# Side-chain replacements in a nanobody designed against the helicase YoaA

The target is the DinG family ATP-dependent helicase YoaA from Staphylococcus, possibly a single domain of it.

Target sequence: MGMATYAVVDLETTGNQLDFDDIIQIGITFVRNNQIIDTYHSMIRTNLEIPPFIQALTSIEENMLQQAPYFNQVAQEIYDKIKDCIFVAHNVDFDLNFIKKAFKDCNIQYRPKKVIDTLEIFKIAFPTDKSYH

Starting nanobody, numbered sequentially along the chain: QVQLVESGGGLVQAGGSLRLSCAASGSIPSNYLIGWYRQAPGKQRELVAAIRDDGNPWYADSVKGRFTISRDNAKNTVYLQMNSLKPGDTAVYYCNLAYKSKGDVTQYWGQGTQVTVSS

Folding the sequences together gives this model.
Amino acid sequence: MGMATYAVVDLETTGNQLDFDDIIQIGITFVRNNQIIDTYHSMIRTNLEIPPFIQALTSIEENMLQQAPYFNQVAQEIYDKIKDCIFVAHNVDFDLNFIKKAFKDCNIQYRPKKVIDTLEIFKIAFPTDKSYH
Amino acid sequence: QVQLVESGGGLVQAGGSLRLSCAASGSIPSNYLIGWYRQAPGKQRELVAAIRDDGNPWYADSVKGRFTISRDNAKNTVYLQMNSLKPGDTAVYYCNLAYKSKGDVTQYWGQGTQVTVSS
Repeated sequence: MGMATYAVVDLETTGNQLDFDDIIQIGITFVRNNQIIDTYHSMIRTNLEIPPFIQALTSIEENMLQQAPYFNQVAQEIYDKIKDCIFVAHNVDFDLNFIKKAFKDCNIQYRPKKVIDTLEIFKIAFPTDKSYH
Repeated sequence: QVQLVESGGGLVQAGGSLRLSCAASGSIPSNYLIGWYRQAPGKQRELVAAIRDDGNPWYADSVKGRFTISRDNAKNTVYLQMNSLKPGDTAVYYCNLAYKSKGDVTQYWGQGTQVTVSS
């Protein structure tokens, strides 16, 4: 039986402003039947300057990004991998909004049918029965 | 909250040395960067040196080989050893602790300590 595939997405960006910041790293873990069935990882090149603070904190250097593809060069591959998956991320609106914008800039409309925030899964699986703050 | 207390600034002749200290206290999260910015009159503030909670250091090109950042985990203190000081190193030095969660960055600043390098 074809169980649903979960695409667990984790992005690194230059900042938190959707209109002014870019994705610089994308990692995806594909899960089916509670097993990892595939992974995807790419650095993503940007024309934005990477602030020294971001370089220091993430250990991502500008020369690593200069060798990476731009998002439009990998967009179709990523889309084909995730288009039929349940989109999963921690604090999901951040990752979802950034990846949707990146696809839209490449003329790809990404609309996952189901989106799961692992923060909400964590609350269900590990309720805060010891603390009501 | 996190509180940062700086010390060690002062006046020194070119070629001399100073050691800055930054003691951190409070609720310090994991995956943070702590270090030093400097700002000279009329210039933009710049990151000089920083060290991650895992001990990985970072240095601006202008100070590589002259400055060394280190930490004393027992005292929750970060040190900046500044050797071979030049008049161009004259600035207010600010301790900074920062962490990033997704695209959100939280920063804490010390009040700054003056370093003056005379020729």

All structures and effects on binding described here are computed predictions, not experimental observations.

1. The first variant makes the replacement R52L in CDR2 of the starting nanobody, where R52 hydrogen-bonds to target S59 and to the backbone of target L57. The predicted effect is strongly negative, and the starting design remains the running best. No reliable binding pose emerges. The leucine side chain cannot donate hydrogen bonds, so the loss of these polar links is a likely cause.

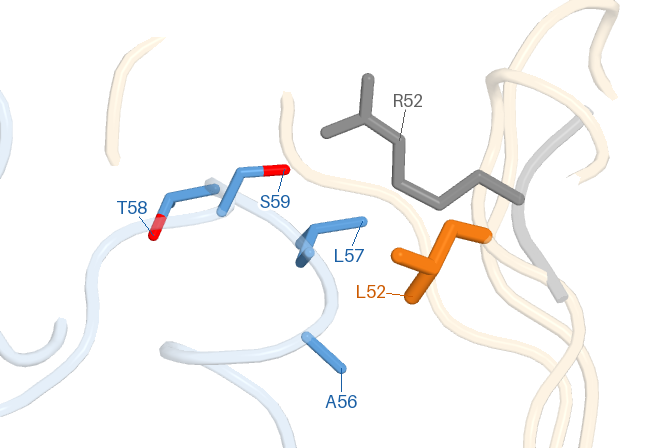
R52L is shown with the old side chain in gray, the new one in orange and target A56, L57, T58 and S59 in blue. Only one of the repeated predictions is pictured each time, with dashes for its possible hydrogen bonds; a bond that most other predictions lack is treated as absent in the text.

2. N31A/R52F/K102R alters all three binder loops. N31 only grazes target L57, R52 bonds to target L57 and S59, and K102 forms salt bridges with target D10 and D95 while lying against H90 and F94. Predicted affinity decreases sharply, and the variant is dropped. The complex is too uncertain to assign contacts. Arginine preserves the charge at 102, whereas phenylalanine removes the donor groups at 52, which may be damaging enough, although the three effects cannot be separated.

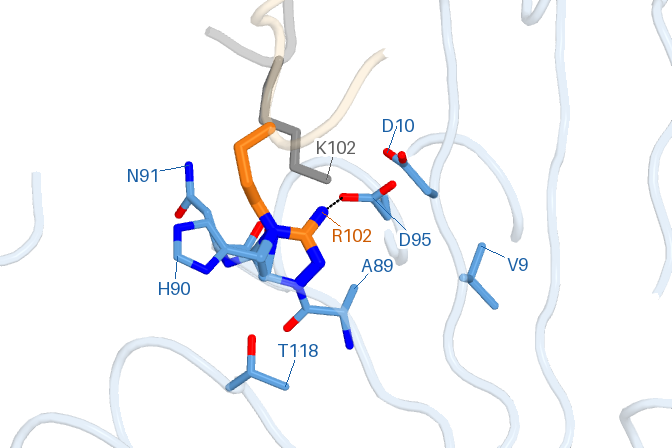
K102R is shown among target residues including D10, H90, N91 and D95.

3. In L33P/K100R/G103A, the original L33 rests on target F53, A56 and L57, K100 pairs with target E12 and touches I54 and L57, and G103 brushes target N16 and F94. The combination is expected to reduce affinity greatly and is not kept. The binder cannot be placed with confidence. Proline may distort CDR1 and remove a hydrophobic contact with the target helix, but either CDR3 replacement could also contribute.

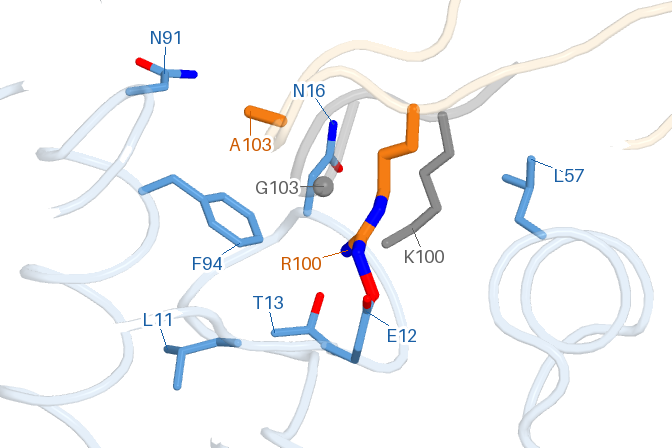
K100R and G103A appear with target residues including E12, N16, L57 and F94.

4. L33N/K100W/K102N replaces the same helix-facing leucine and both CDR3 lysines, which pair with target D10, E12 and D95. It is predicted to be very harmful, leaving the running best unchanged. No dependable pose is obtained. Plausible costs include a polar asparagine facing a hydrophobic patch and the removal of both positive charges, but neither is tested alone.

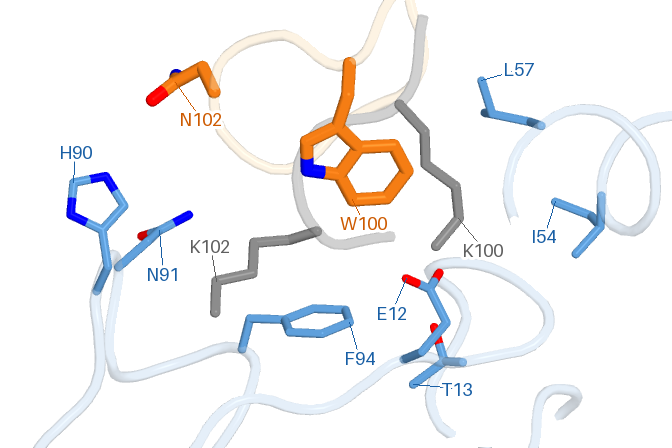
K100W and K102N are overlaid on the earlier design's pose, near target E12, I54, L57, H90 and F94.

5. R52V returns to the binder arginine that bonds to target L57 and S59. Predicted affinity decreases steeply, so arginine stays. The model again finds no trustworthy arrangement. Valine is short, branched and nonpolar, and its agreement with leucine suggests that this site needs the reach and hydrogen bonding of arginine.

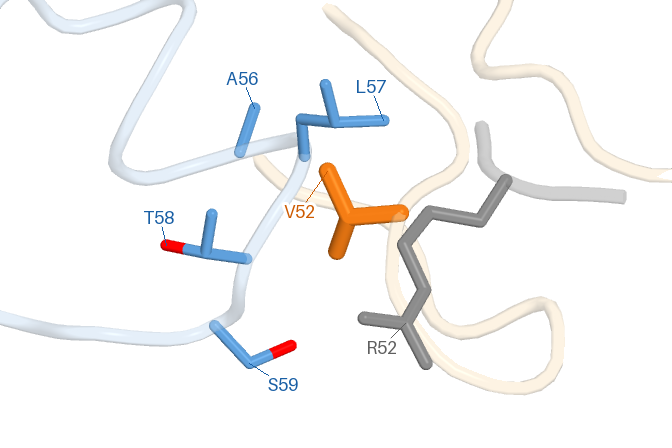
R52V is superimposed on the earlier design's pose beside target A56, L57, T58 and S59.

6. R52F/N56S/G103N changes both binder residues that hydrogen-bond to target S59, along with the glycine near target N16 and F94. The predicted effect is strongly negative, and the variant is set aside. Its contacts cannot be read reliably. Losing R52 could account for the result, as in the single replacements, so little is learned about S56 or N103.

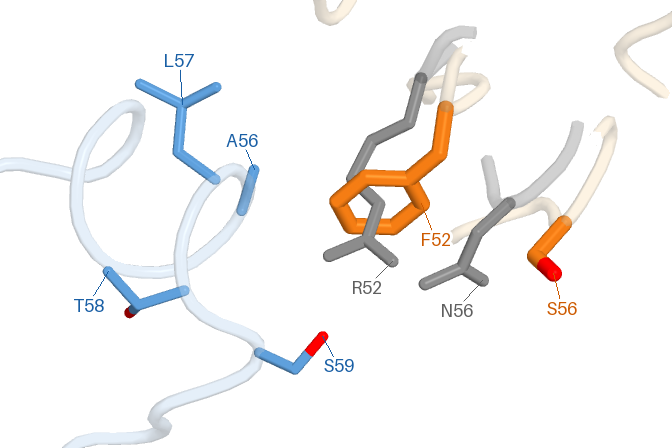
R52F and N56S are drawn with target A56, L57, T58 and S59.

7. N56D/W58Y/G103N again replaces N56, a partner of target S59, and the lightly contacting G103, together with W58, which covers target P52 and A56. This variant is expected to reduce affinity, and the starting design is retained. The pose is uncertain even though R52 is present. Aspartate lacks the amide donor of asparagine and tyrosine offers less surface than tryptophan, but these explanations are tentative, and N103 may share responsibility.

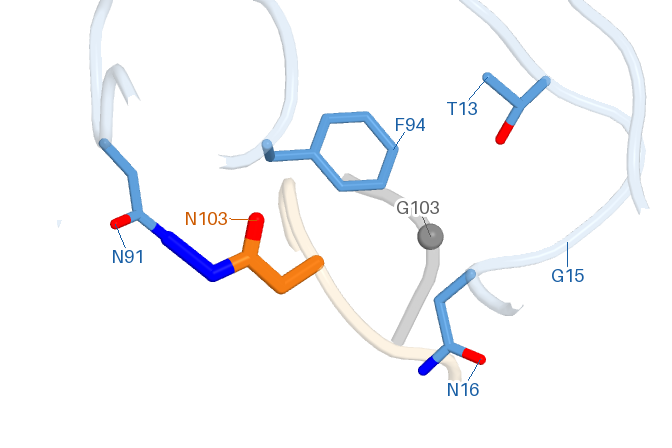
G103N is shown near target T13, G15, N16, N91 and F94.

8. Y32Q replaces a CDR1 tyrosine that makes only glancing contact with target L57. Predicted affinity is essentially unchanged, and the replacement is not adopted. Q32 has no persistent target contact, while binder K100 loses its packing against target I54 and binder K102 its packing against target F94. Neither the tyrosine ring nor those contacts appear decisive in this design.

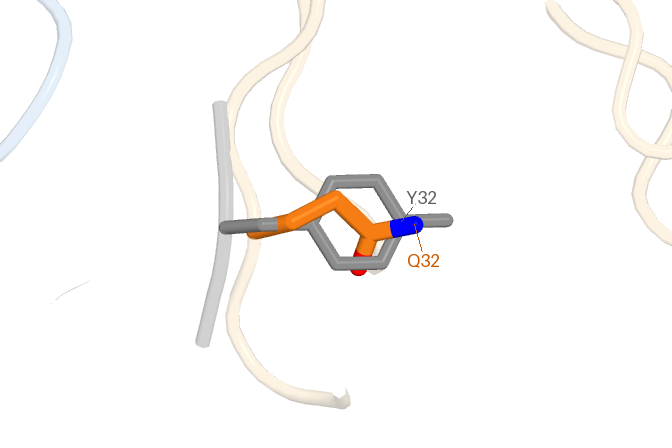
Y32Q is shown with the old binder laid onto the new pose and no target residue close enough to draw.

9. V105F enlarges a CDR3 side chain that touches target F53. Predicted affinity increases, and this variant becomes the running best. F105 keeps the contact with target F53 and also reaches N16, I54 and L57, while binder K100 gives up its contact with I54. The ring probably covers this largely hydrophobic surface more fully than valine can.

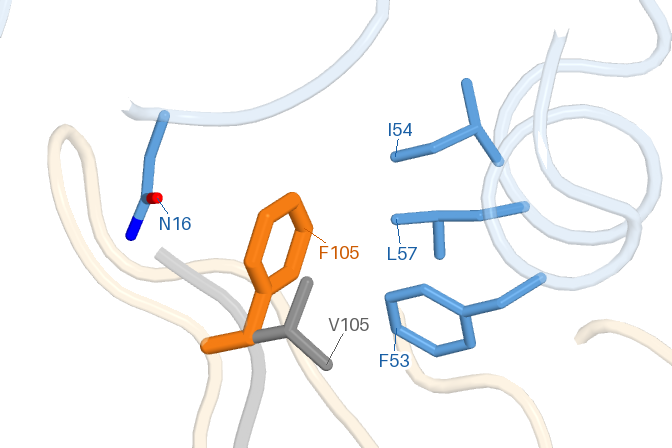
V105F is drawn with target N16, F53, I54 and L57.

10. F105W exchanges the new phenylalanine, which lies against target N16, F53, I54 and L57, for a larger aromatic residue. The predicted effect is neutral, so F105 is carried forward. W105 contacts only target F53 and L57. An aromatic ring over these residues may supply most of the benefit, with extra bulk adding nothing.

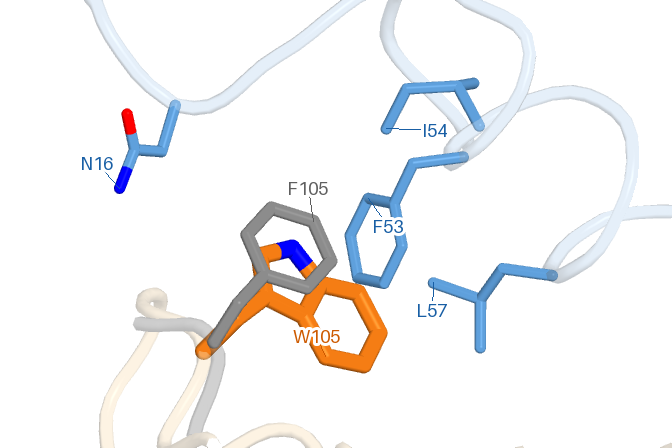
F105W appears beside target N16, F53, I54 and L57.

11. S101Y/G103F/F105W combines that replacement of the helix-facing F105 with two at lightly engaged positions: S101 skims target N91, and G103 skims target N16 and F94. The set is predicted to be harmless but of no benefit, and the running best stands. Y101 finds no lasting partner, F103 lies against target D93 and F94 and bonds through its backbone to N16, and W105 again touches target F53 and L57. Hydrogen bonds also appear from binder W58 to target Q55 and between the K102 backbone and target N91. These added contacts bring no net predicted gain, for reasons that are not evident.

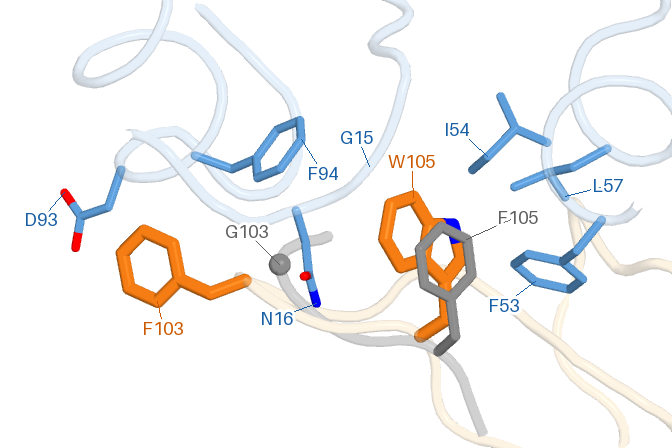
F105W and G103F are shown with target residues including N16, F53, L57, D93 and F94.

12. K100Y/S101Y/G103F repeats the replacements at the lightly engaged 101 and 103, retains F105, and replaces the lysine that pairs with target E12. It is expected to enhance affinity, and all three replacements enter the running best. Y100 hydrogen-bonds to the backbone of target N16 and packs against N16, F53, I54 and L57, leaving binder F105 with only F53. Y101 meets target H90, F103 meets target D93 and F94, and binder K102 gains hydrogen bonds to target N16 and the H90 backbone. Comparison with variant 11 points to Y100, whose ring and hydroxyl may outweigh the lost salt bridge, but no variant isolates it.

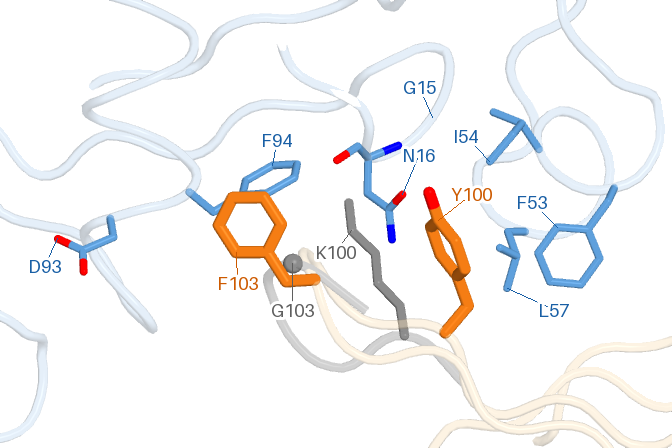
K100Y and G103F are drawn among target residues including N16, F53, I54, L57, D93 and F94.

13. Y100Q/Y101Q/K102M changes three consecutive CDR3 residues. Y100 spans target N16 and the helix bearing F53, Y101 rests on target H90, and K102 engages target N16, H90, F94 and D95. Predicted affinity decreases greatly, and the variant is discarded. Q100 merely grazes target F94, Q101 has no stable contact, and M102 scarcely reaches target N91, although binder F105 regains target N16 and L57. The combined loss of aromatic packing, hydrogen bonds and the salt bridge to D95 is the likely explanation.

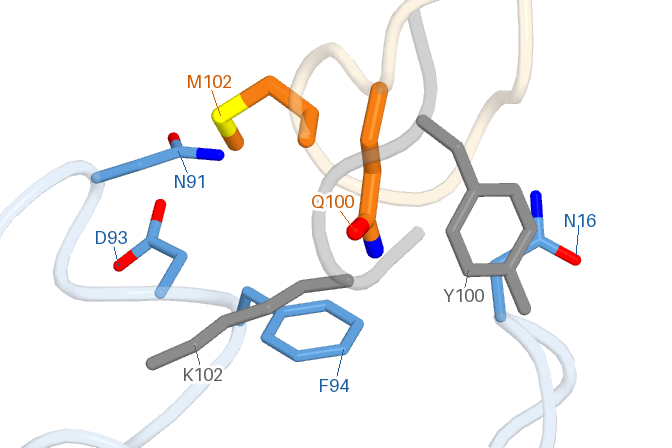
K102M and Y100Q appear with target N16, N91, D93 and F94, with the old binder laid onto the new pose.

14. R52Y puts a polar aromatic residue in place of the arginine, which now packs against target L57 as well as bonding to its backbone and to S59. The replacement is predicted to be very harmful and is not kept. No credible pose results, despite the remodelled CDR3. A hydroxyl on a rigid ring apparently cannot stand in for a charged guanidinium group on a flexible chain.

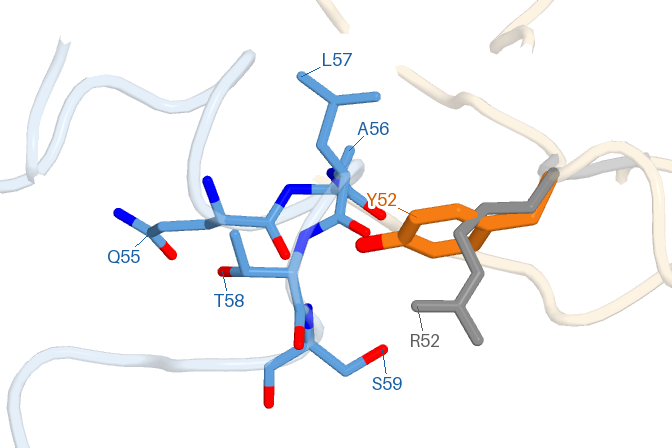
R52Y is overlaid on the earlier design's pose beside target Q55, A56, L57, T58 and S59.

15. P29R replaces a CDR1 proline that has no sustained contact with the target. The predicted effect is positive, making this variant the running best. R29 has no sustained contact either, but binder W58 gains a hydrogen bond to target Q55, and binder F103 gains packing against target N16. Direct contacts at 29 do not explain the result, which may reflect altered loop flexibility or charge.

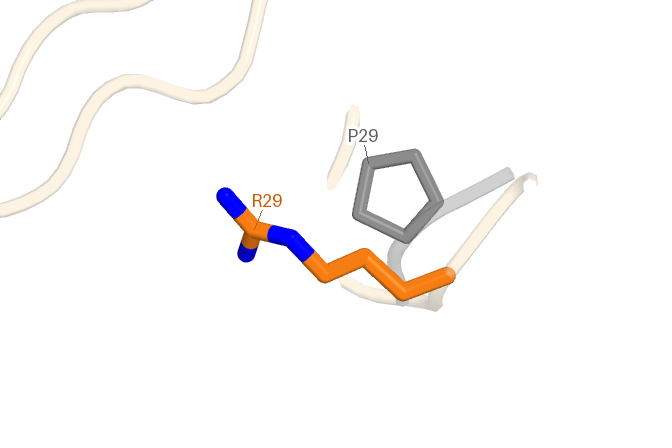
P29R is shown with no target residue near enough to be drawn.

16. R52P/Y101E/F103L replaces the arginine bonded to target L57 and S59, the tyrosine that now bonds to target H90 and touches N91, and the phenylalanine against target N16 and F94. The variant is expected to reduce affinity severely, so the running best is kept. P52 only brushes target A56, and binder N56 loses its bond to target S59. E101 still bonds to target H90 but lacks the ring's packing, and L103 touches only target F94. Disruption of CDR2 would fit every other replacement of R52, though reduced CDR3 packing may add to it.

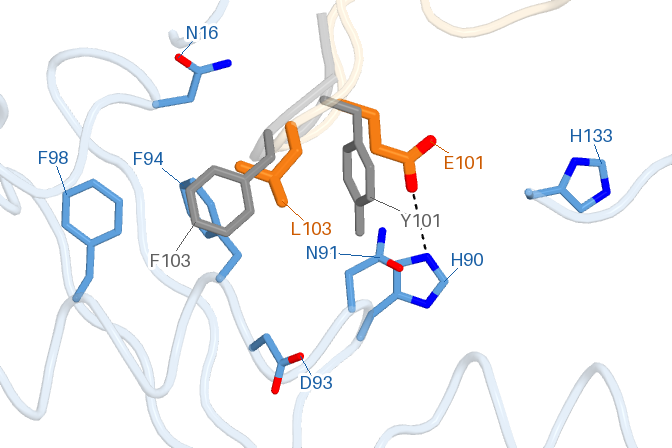
F103L and Y101E are shown with target residues including N16, H90, N91, D93 and F94.

The best design overall is variant 15, which carries P29R/K100Y/S101Y/G103F/V105F. Its interface is modelled with confidence, and it is predicted to bind far better than the starting nanobody.

Final sequence: QVQLVESGGGLVQAGGSLRLSCAASGSIRSNYLIGWYRQAPGKQRELVAAIRDDGNPWYADSVKGRFTISRDNAKNTVYLQMNSLKPGDTAVYYCNLAYYYKFDFTQYWGQGTQVTVSS

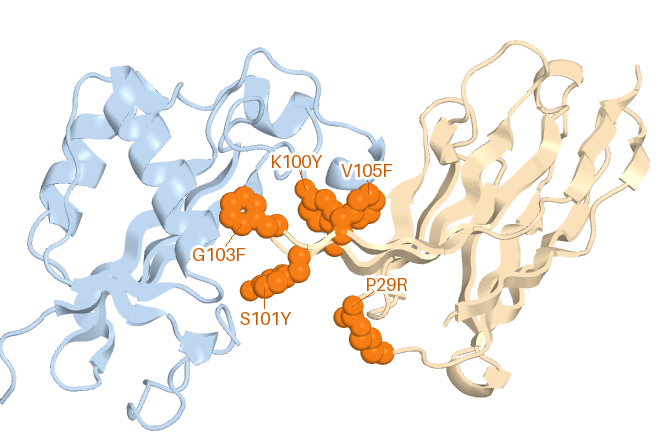
The whole final complex is shown with the target in pale blue, the binder in pale orange and side chains that differ from the start as orange spheres.

The predictions favor a binder that covers the target helix from P52 to L57 with hydrophobic side chains and secures its end with hydrogen bonds. Binder L33, L47, W58 and A98 provide cover, joined by an aromatic residue at 105, where phenylalanine suffices, and a tyrosine at 100 that also bonds to the backbone of target N16. Arginine at 52 is the clearest requirement, linking to target L57 and S59 with support from binder N56.

At the neighboring target patch from H90 to D95, the favored arrangement is a lysine at binder position 102 paired with D95 and flanked by aromatic residues at 101 and 103, though the evidence for positions 100 to 103 comes only from combined replacements. Arginine is preferred to proline at binder position 29, apparently indirectly, and position 32 tolerates glutamine. The predictions argue against aliphatic or aromatic replacements for R52, and against combinations that disturb L33, alter N56 and W58 together, or strip CDR3 of its tyrosines at 100 and 101 along with K102.